# Substitutions in a minibinder against dihydrofolate reductase

The target was a bacterial dihydrofolate reductase.

Target sequence: MISISVAIAKNNVIGKDNKLLWHISEDLKRFKKITTGKKMIMGRKTFESLPGVLPNREHIILTRDKNFKVDSDMVKIVYDLNSLIKEYSSSDEEVFVIGGAEIYKQFLPYAEKLYLTKIEETFEGDTHFPEINFDEFKMEYESEQFVDEKNGLHYKFIDFKKL

Starting minibinder: EFDFSEVFRERKLTPDEIEFMLLFYSDQFSPEEREAVEALMRRAYEDGGVSAETIDEALRKAAQ

Computed backbone of the complex, before any changes:
């Protein structure tokens, strides 16, 4: 089962210059909670933006670069998108797609669940989440709106499941 | 024993990066080590960053 986890600004921006534009402590706690003990699918640039290999979760890095190597038991490098879709679309095992934009675009048609963090601000950015056809999804959960104490950003969590 | 210099080579860590690492690596810190890193996170907020080497030294002192 393929799930997507993403934080999206009001104008659909997810990043600029290969960096996140925000830090929301509760979003990180939610990300940790949902991905603990799970597999994460990501592009090479997303992996390189992490501070390091995260404990208690497997990192599946989708890249075309056969020379890219990471020395960790928690990292698997995969070269073929369709092999991941075939393996996880029919599996009961939940796997999380965590970016970047091209990876989100490739996996969105196959996603059974979307775990969105909606940031109620607009940001200038060069990287956007692909357009979501919300007619294909049912909202399962919507949190109240919160405010991050450090930066004053308004955000909420919204969970979707494919119809 | 977690070593910040092996993860964050040759740069200062922001408070957000330190918080991220505390969140994901919390099981690898004793209470004393966690308190030492949290104190440095507060200083990093005030001073605009803390080097990985400074964090490693604080961890070594807390482990004694």

Every structure and every effect on binding described here was predicted by computation, and none was measured.

## R9N

With R9N, the design ranked about level with the start. Binder Arg9, in a loop, had no consistent contact with the target, and neither did the shorter, neutral asparagine. The starting design remained the incumbent, the best so far.

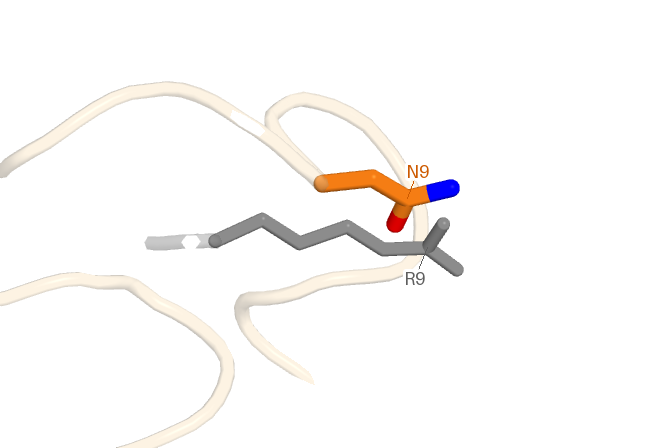
R9N, with the old side chain in gray and the new in orange; target residues are blue in these views, but none is near enough to appear here. The close-ups each come from a single predicted structure, whose polar contacts are dashed; some don't hold up in repeat predictions, and the text doesn't count them.

## F24W

F24W made a poorer predicted binder and was dropped. In the binder's first helix, Phe24 had nestled among target Phe31, Lys32, Leu54, Pro55 and Arg57. With tryptophan, the complex could not be modelled reliably. The larger ring may have been too bulky, though there were no dependable contacts to check that against.

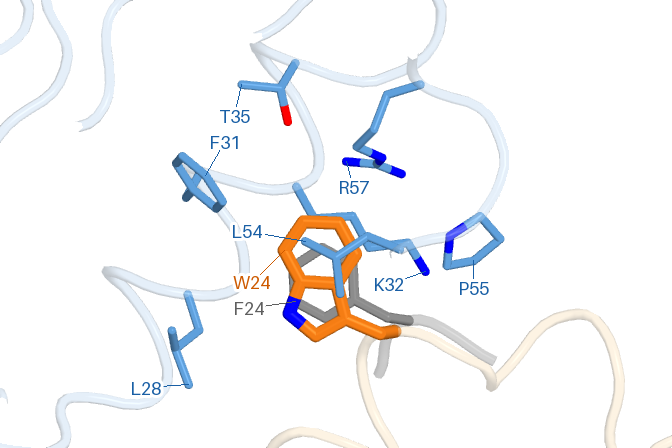
F24W among target Leu28, Phe31, Lys32, Thr35, Leu54, Pro55 and Arg57.

## E19D

Computed binding went up with E19D. Glu19, also in the first helix, had hydrogen-bonded to target His23 and Ser25 and formed a salt bridge with Lys150. Aspartate, one carbon shorter, kept only the bond to His23, and binder Met21 lost touch with target Pro51. These losses did not explain the gain, but the design became the incumbent.

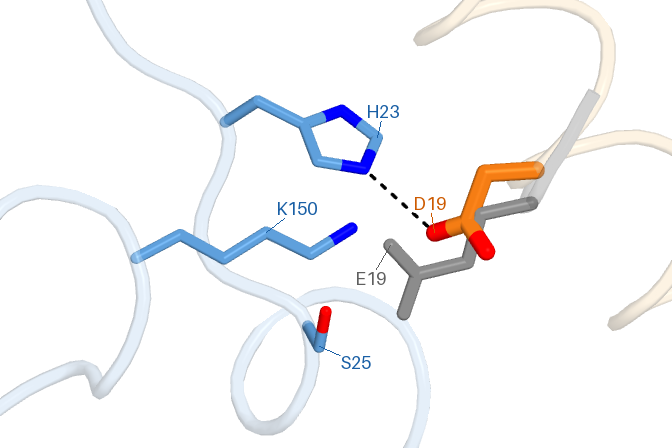
E19D beside target His23, Ser25 and Lys150.

## E6K and F24E

Together, E6K and F24E ranked far better. In the binder's loop, Glu6 had made no lasting contact, whereas Lys6 formed a salt bridge with target Asp71. Glu24 gave up the phenylalanine's contact with target Phe31, but paired with Arg57, lay against Lys32, Leu54 and Pro55, and made a backbone hydrogen bond to Lys32.

Elsewhere, binder Arg11 gained hydrogen bonds to the backbone of target Ser49 and Leu50, and binder Leu13 met Pro51. Binder Arg9 and Leu23 lost their packing against target Glu48 and Lys32, respectively. Matching opposite charges plausibly helped, though neither substitution could be credited alone. Both joined E19D in the new incumbent.

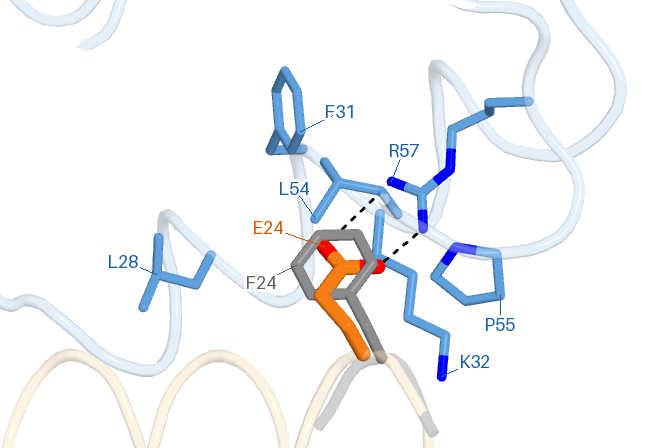
F24E among target Leu28, Phe31, Lys32, Leu54, Pro55 and Arg57.

## E24M

E24M sent computed binding sharply down. Methionine reached target Phe31 and kept Lys32, Leu54 and Pro55 close, but it could only rest against Arg57, where glutamate had formed a salt bridge. The backbone hydrogen bond to Lys32 also went, as did the link from binder Lys6 to target Asp71. Added hydrophobic contact apparently could not replace these polar interactions, and the incumbent kept Glu24.

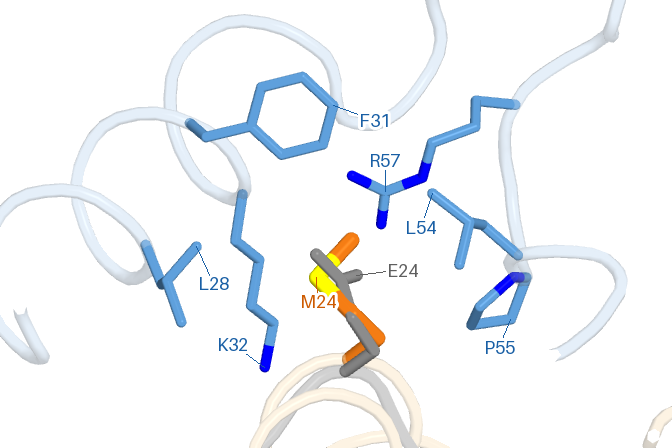
E24M with target Phe31, Lys32, Leu54, Pro55 and Arg57.

## Y25W

By the model, Y25W was far less likely to bind. Tyr25, in the first helix, had hydrogen-bonded to the backbone of target Val53 and lain against Val53 and Pro55. Tryptophan kept the bond and the Pro55 contact, but traded packing with Val53 for Met74. Binder Asp19 lost target His23, and binder Glu24 lost its backbone bond to Lys32, suggesting that the larger ring displaced the helix. Tyr25 stayed.

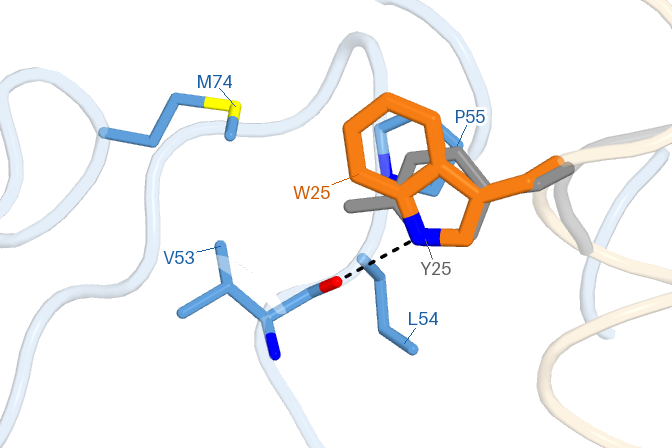
Y25W near target Val53, Leu54, Pro55 and Met74.

## D16N and E24L

The design carrying D16N and E24L ranked far below the incumbent. Binder Asn16 touched target His23 just as aspartate had. Leu24 kept the packing with target Lys32, Leu54 and Pro55, but lost the Arg57 salt bridge and the backbone bond to Lys32. Binder Lys6 also parted from target Asp71. The resemblance to E24M pointed toward position 24, although D16N could have contributed. Neither was kept.

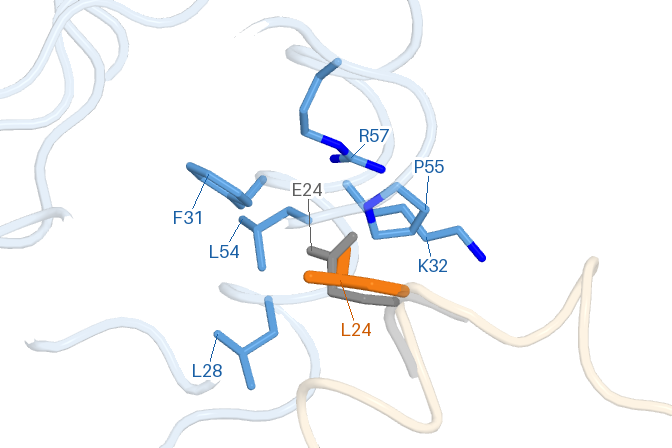
E24L with target Phe31, Lys32, Leu54, Pro55 and Arg57.

## F8V

F8V gave a much poorer predicted binder. Loop residue Phe8 had only grazed target Pro51 and Gly52, and valine did the same. The clearer change lay nearby, where binder Lys6 lost its salt bridge to target Asp71. Phenylalanine may have helped shape the loop, a role that its direct contacts would not reveal. It was retained.

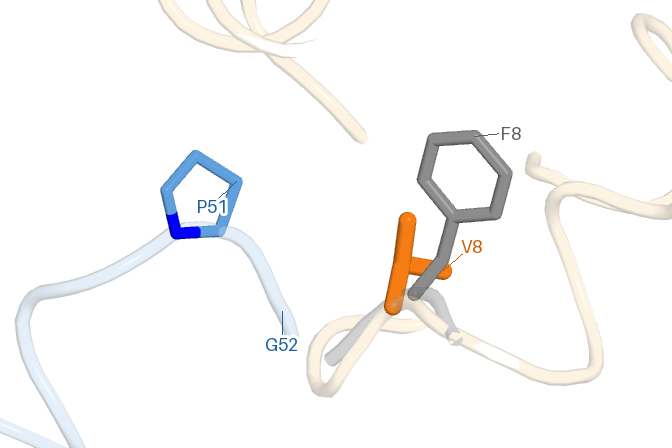
F8V beside target Pro51 and Gly52.

## E17R and D27N

Computed binding fell steeply with E17R and D27N. In the incumbent's first helix, Glu17 had leaned on target Pro51, and Asp27 had brushed Lys32. The pair reversed one negative charge and removed another, and no trustworthy arrangement of the complex emerged. The cause could not be traced to either, and both were discarded.

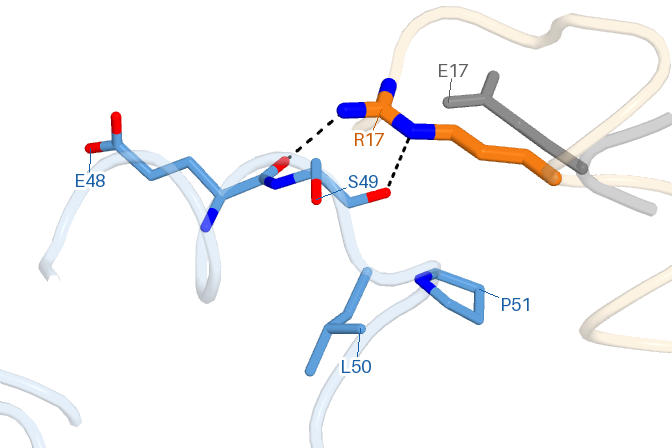
E17R near target Glu48, Ser49, Leu50 and Pro51.

## E24D and Y45F

E24D with Y45F ranked far worse. Asp24 still formed the salt bridge with target Arg57, but lost the contact with Leu54 and the backbone bond to Lys32. Binder Arg11 and Asp19 also lost hydrogen bonds to the target. Position 45, in the second helix, made no regular target contact with either ring.

The Arg57 salt bridge was thus not enough to preserve the ranking. Glutamate's extra reach may have mattered, though an effect of Y45F on the binder's fold could not be excluded. The incumbent stood.

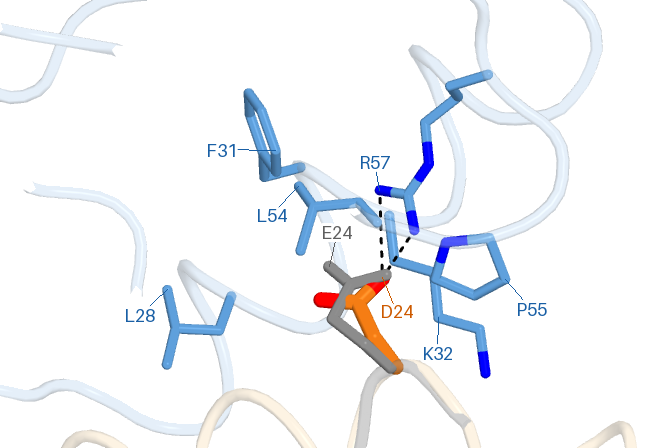
E24D with target Lys32, Leu54, Pro55 and Arg57.

## D16G

D16G left the design much less likely to bind, by the model. Asp16 had rested against target His23, while glycine made a backbone hydrogen bond to it. Binder Asp19 lost its own bond to His23 and gained a salt bridge with target Lys150. Glycine's flexibility tends to destabilize helices and may have loosened this one. Asp16 stayed.

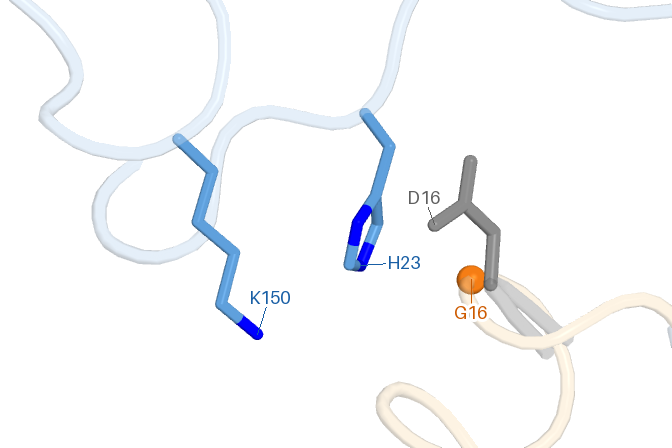
D16G beside target His23 and Lys150.

## Q28W

With Q28W, the design was a far poorer predicted binder and was set aside. Gln28, in the first helix, had only skimmed target Pro55 and Asn56. Tryptophan settled more firmly against Pro55, while binder Lys6 lost its packing with target Asp71. Those small changes left the size of the drop unexplained.

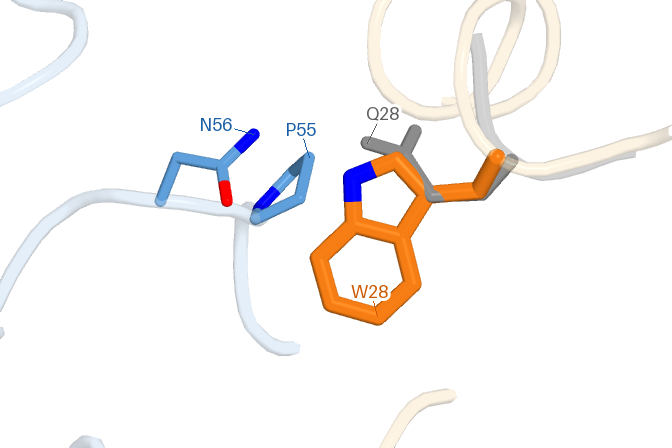
Q28W near target Pro55 and Asn56.

## V7T

Computed binding dropped a long way with V7T. Loop residue Val7 had shared a backbone-to-backbone hydrogen bond with target Val53. Threonine, similar in shape but polar, lost that bond and made only glancing contact with Gly52 and Val53. Binder Lys6 no longer packed against target Asp71 either. Because the lost bond belonged to the main chain, the side chain probably acted by shifting the loop. Val7 was kept.

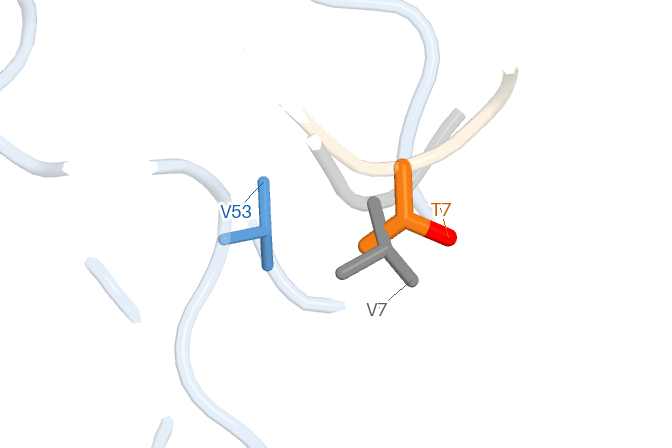
V7T beside target Val53.

## F20Y and E24A

The combination of F20Y and E24A ranked far worse. In the first helix, Tyr20 kept the phenylalanine's contacts with target Leu28, Pro51 and Leu54. Ala24 scarcely reached target Lys32, Leu54, Pro55 or Arg57, and lost both the salt bridge and the backbone bond. That seemed the likelier cause, although a hydroxyl on a hydrophobic patch might also have carried a cost. Neither substitution went forward.

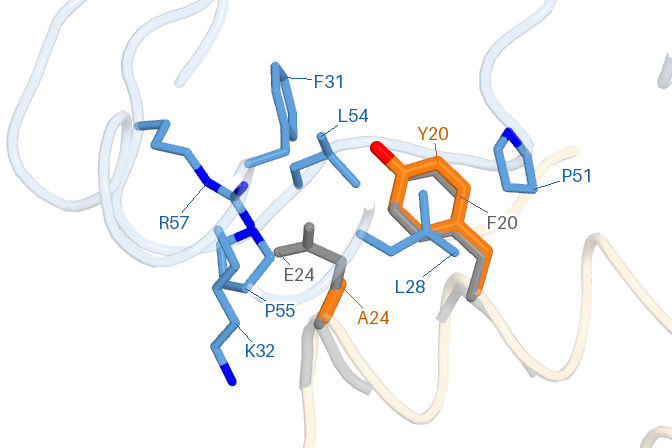
F20Y and E24A with target Leu28, Phe31, Lys32, Pro51, Leu54, Pro55 and Arg57.

## S26I

By the model, S26I made binding far less likely. Ser26, in the first helix, had hydrogen-bonded to target Lys32. Isoleucine, which has no hydroxyl, hardly met that residue, and binder Lys6 lost its packing with target Asp71. A small polar side chain appeared to suit the lysine better, and serine remained.

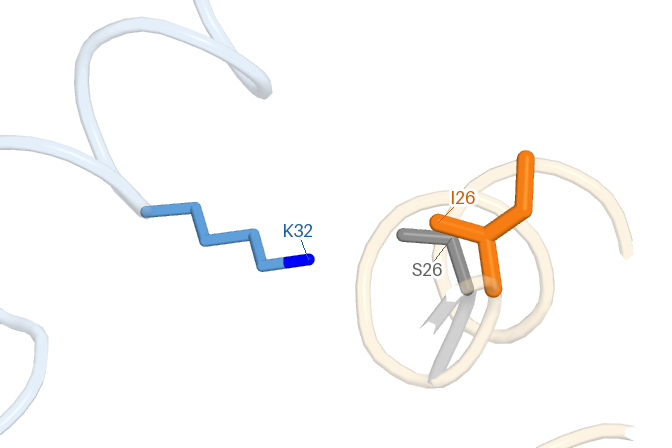
S26I beside target Lys32.

## F8Y and F20L

F8Y and F20L together produced a much poorer predicted binder. Tyr8 sat closer to target Pro51 and Gly52 than phenylalanine had, while the smaller Leu20 kept Leu28 and Pro51 but no longer reached Leu54. Binder Lys6 lost target Asp71, and binder Arg11 lost its bond to the backbone of Ser49. Either a disturbed loop or thinner hydrophobic coverage could have been responsible. Both were dropped.

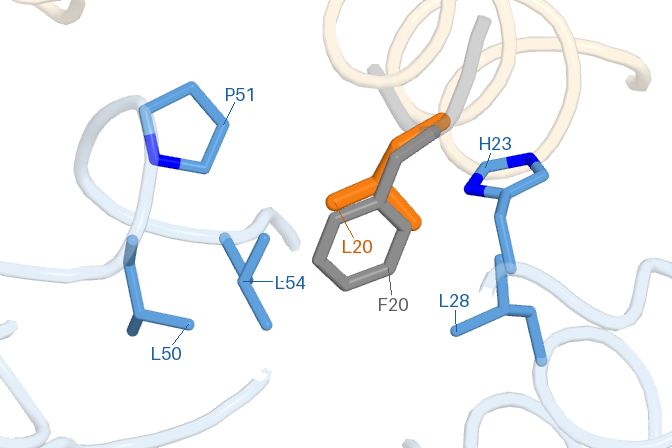
F20L among target His23, Leu28, Leu50, Pro51 and Leu54.

## E17D and L23I

Computed binding went down heavily with E17D and L23I. Binder Asp17 still touched target Pro51. Ile23 preserved the leucine's packing with target Leu28 and Lys29 and its backbone bond to Lys32, and added Ser25. Elsewhere, some contacts appeared, while binder Lys6 and Met21 lost packing with target Asp71 and Gly52, respectively.

The contacts offered no clear explanation. Aspartate and isoleucine both favor helices less than the residues they replaced, which may have played a part. The incumbent was unchanged.

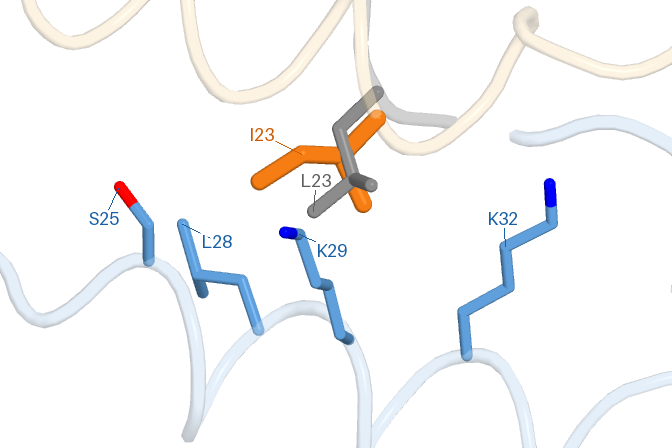
L23I with target Ser25, Leu28, Lys29 and Lys32.

## F8Y

On its own, F8Y ranked far below the incumbent. Here tyrosine lost even the phenylalanine's faint contact with target Pro51 and Gly52. Binder Arg11 lost its bond to the backbone of target Ser49, and binder Asp19 left target His23 for Lys150. F8Y could therefore cause a large fall without F20L. As with valine, the effect seemed indirect, perhaps through the loop's shape, and Phe8 stayed.

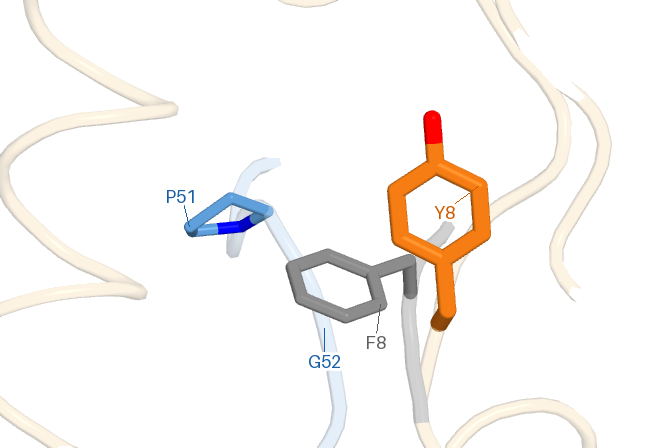
F8Y near target Pro51 and Gly52.

## V7Y and E17Y

The design with V7Y and E17Y was far less likely to bind, by the model. Tyr7 reached target Phe47, Val53 and Val70 and hydrogen-bonded to the backbone of Asp71, but gave up the main-chain bond with Val53. Tyr17 left target Pro51 for Ser49, bonding to its backbone. Meanwhile, binder Arg9 lost the hydrogen bonds that, in the incumbent, joined it to the backbone of target Phe47 and Leu50. The rings apparently made their new contacts at the expense of the loop's existing ones, and neither was kept.

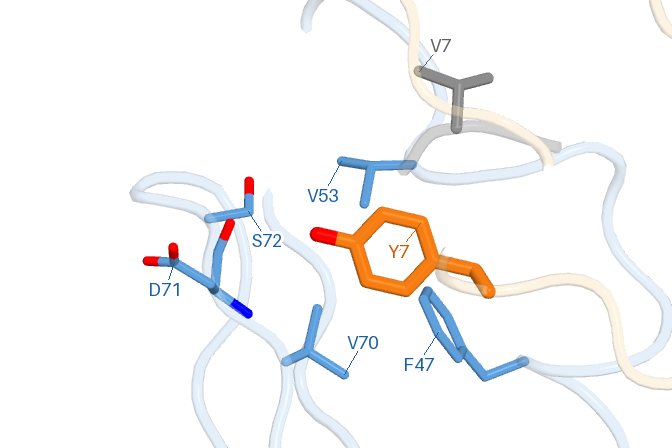
V7Y, with the old binder laid onto the new pose, near target Phe47, Val53, Val70, Asp71 and Ser72.

## The resulting design

The best design overall carried E6K, E19D and F24E. It ranked far better than the start, and its interface was predicted with confidence.

Final sequence: EFDFSKVFRERKLTPDEIDFMLLEYSDQFSPEEREAVEALMRRAYEDGGVSAETIDEALRKAAQ

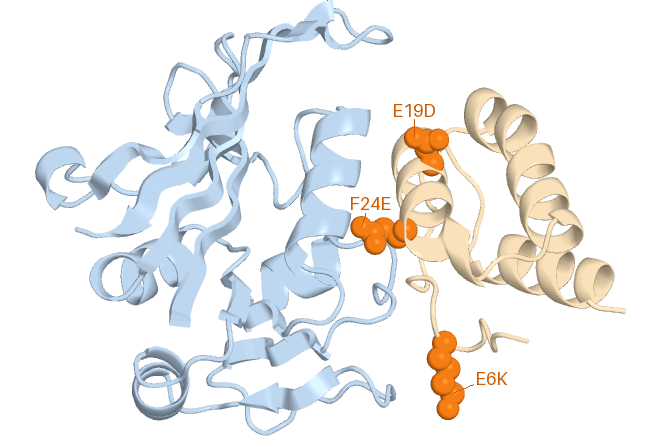
The whole final complex, with the target pale blue, the binder pale orange and the side chains that differ from the start as orange spheres.

## What this target wants from a binder

The predictions favored charged partners for target Arg57 and Asp71. At binder position 24, the preferred residue was glutamate, which paired with Arg57 while still reaching Leu54. At position 6, lysine paired with Asp71, although its contribution was never isolated.

Along the first helix, the favored design laid hydrophobic Phe20 across target Leu28, Pro51 and Leu54, with Met21 against Pro51 and Leu23 against Leu28 and Lys29. Tyr25 combined a ring beside target Pro55 with a hydrogen bond to the Val53 backbone. Short polar side chains suited the flanks: Asp16 and Asp19 at target His23, and Ser26 at Lys32.

The binder's loop held the target's backbone from Phe47 to Val53, through the main chain of Val7 and hydrogen bonds from Arg9 and Arg11. Arg9 had looked dispensable at the start, yet was well engaged in the final complex. Phe8 was preferred to valine or tyrosine despite its slight contact.

The predictions argued against tryptophan at 24, 25 or 28, methionine in place of Glu24, glycine at 16, threonine at 7 and isoleucine at 26. Added contact often accompanied lower computed binding, so they favored keeping the existing polar links over adding bulk.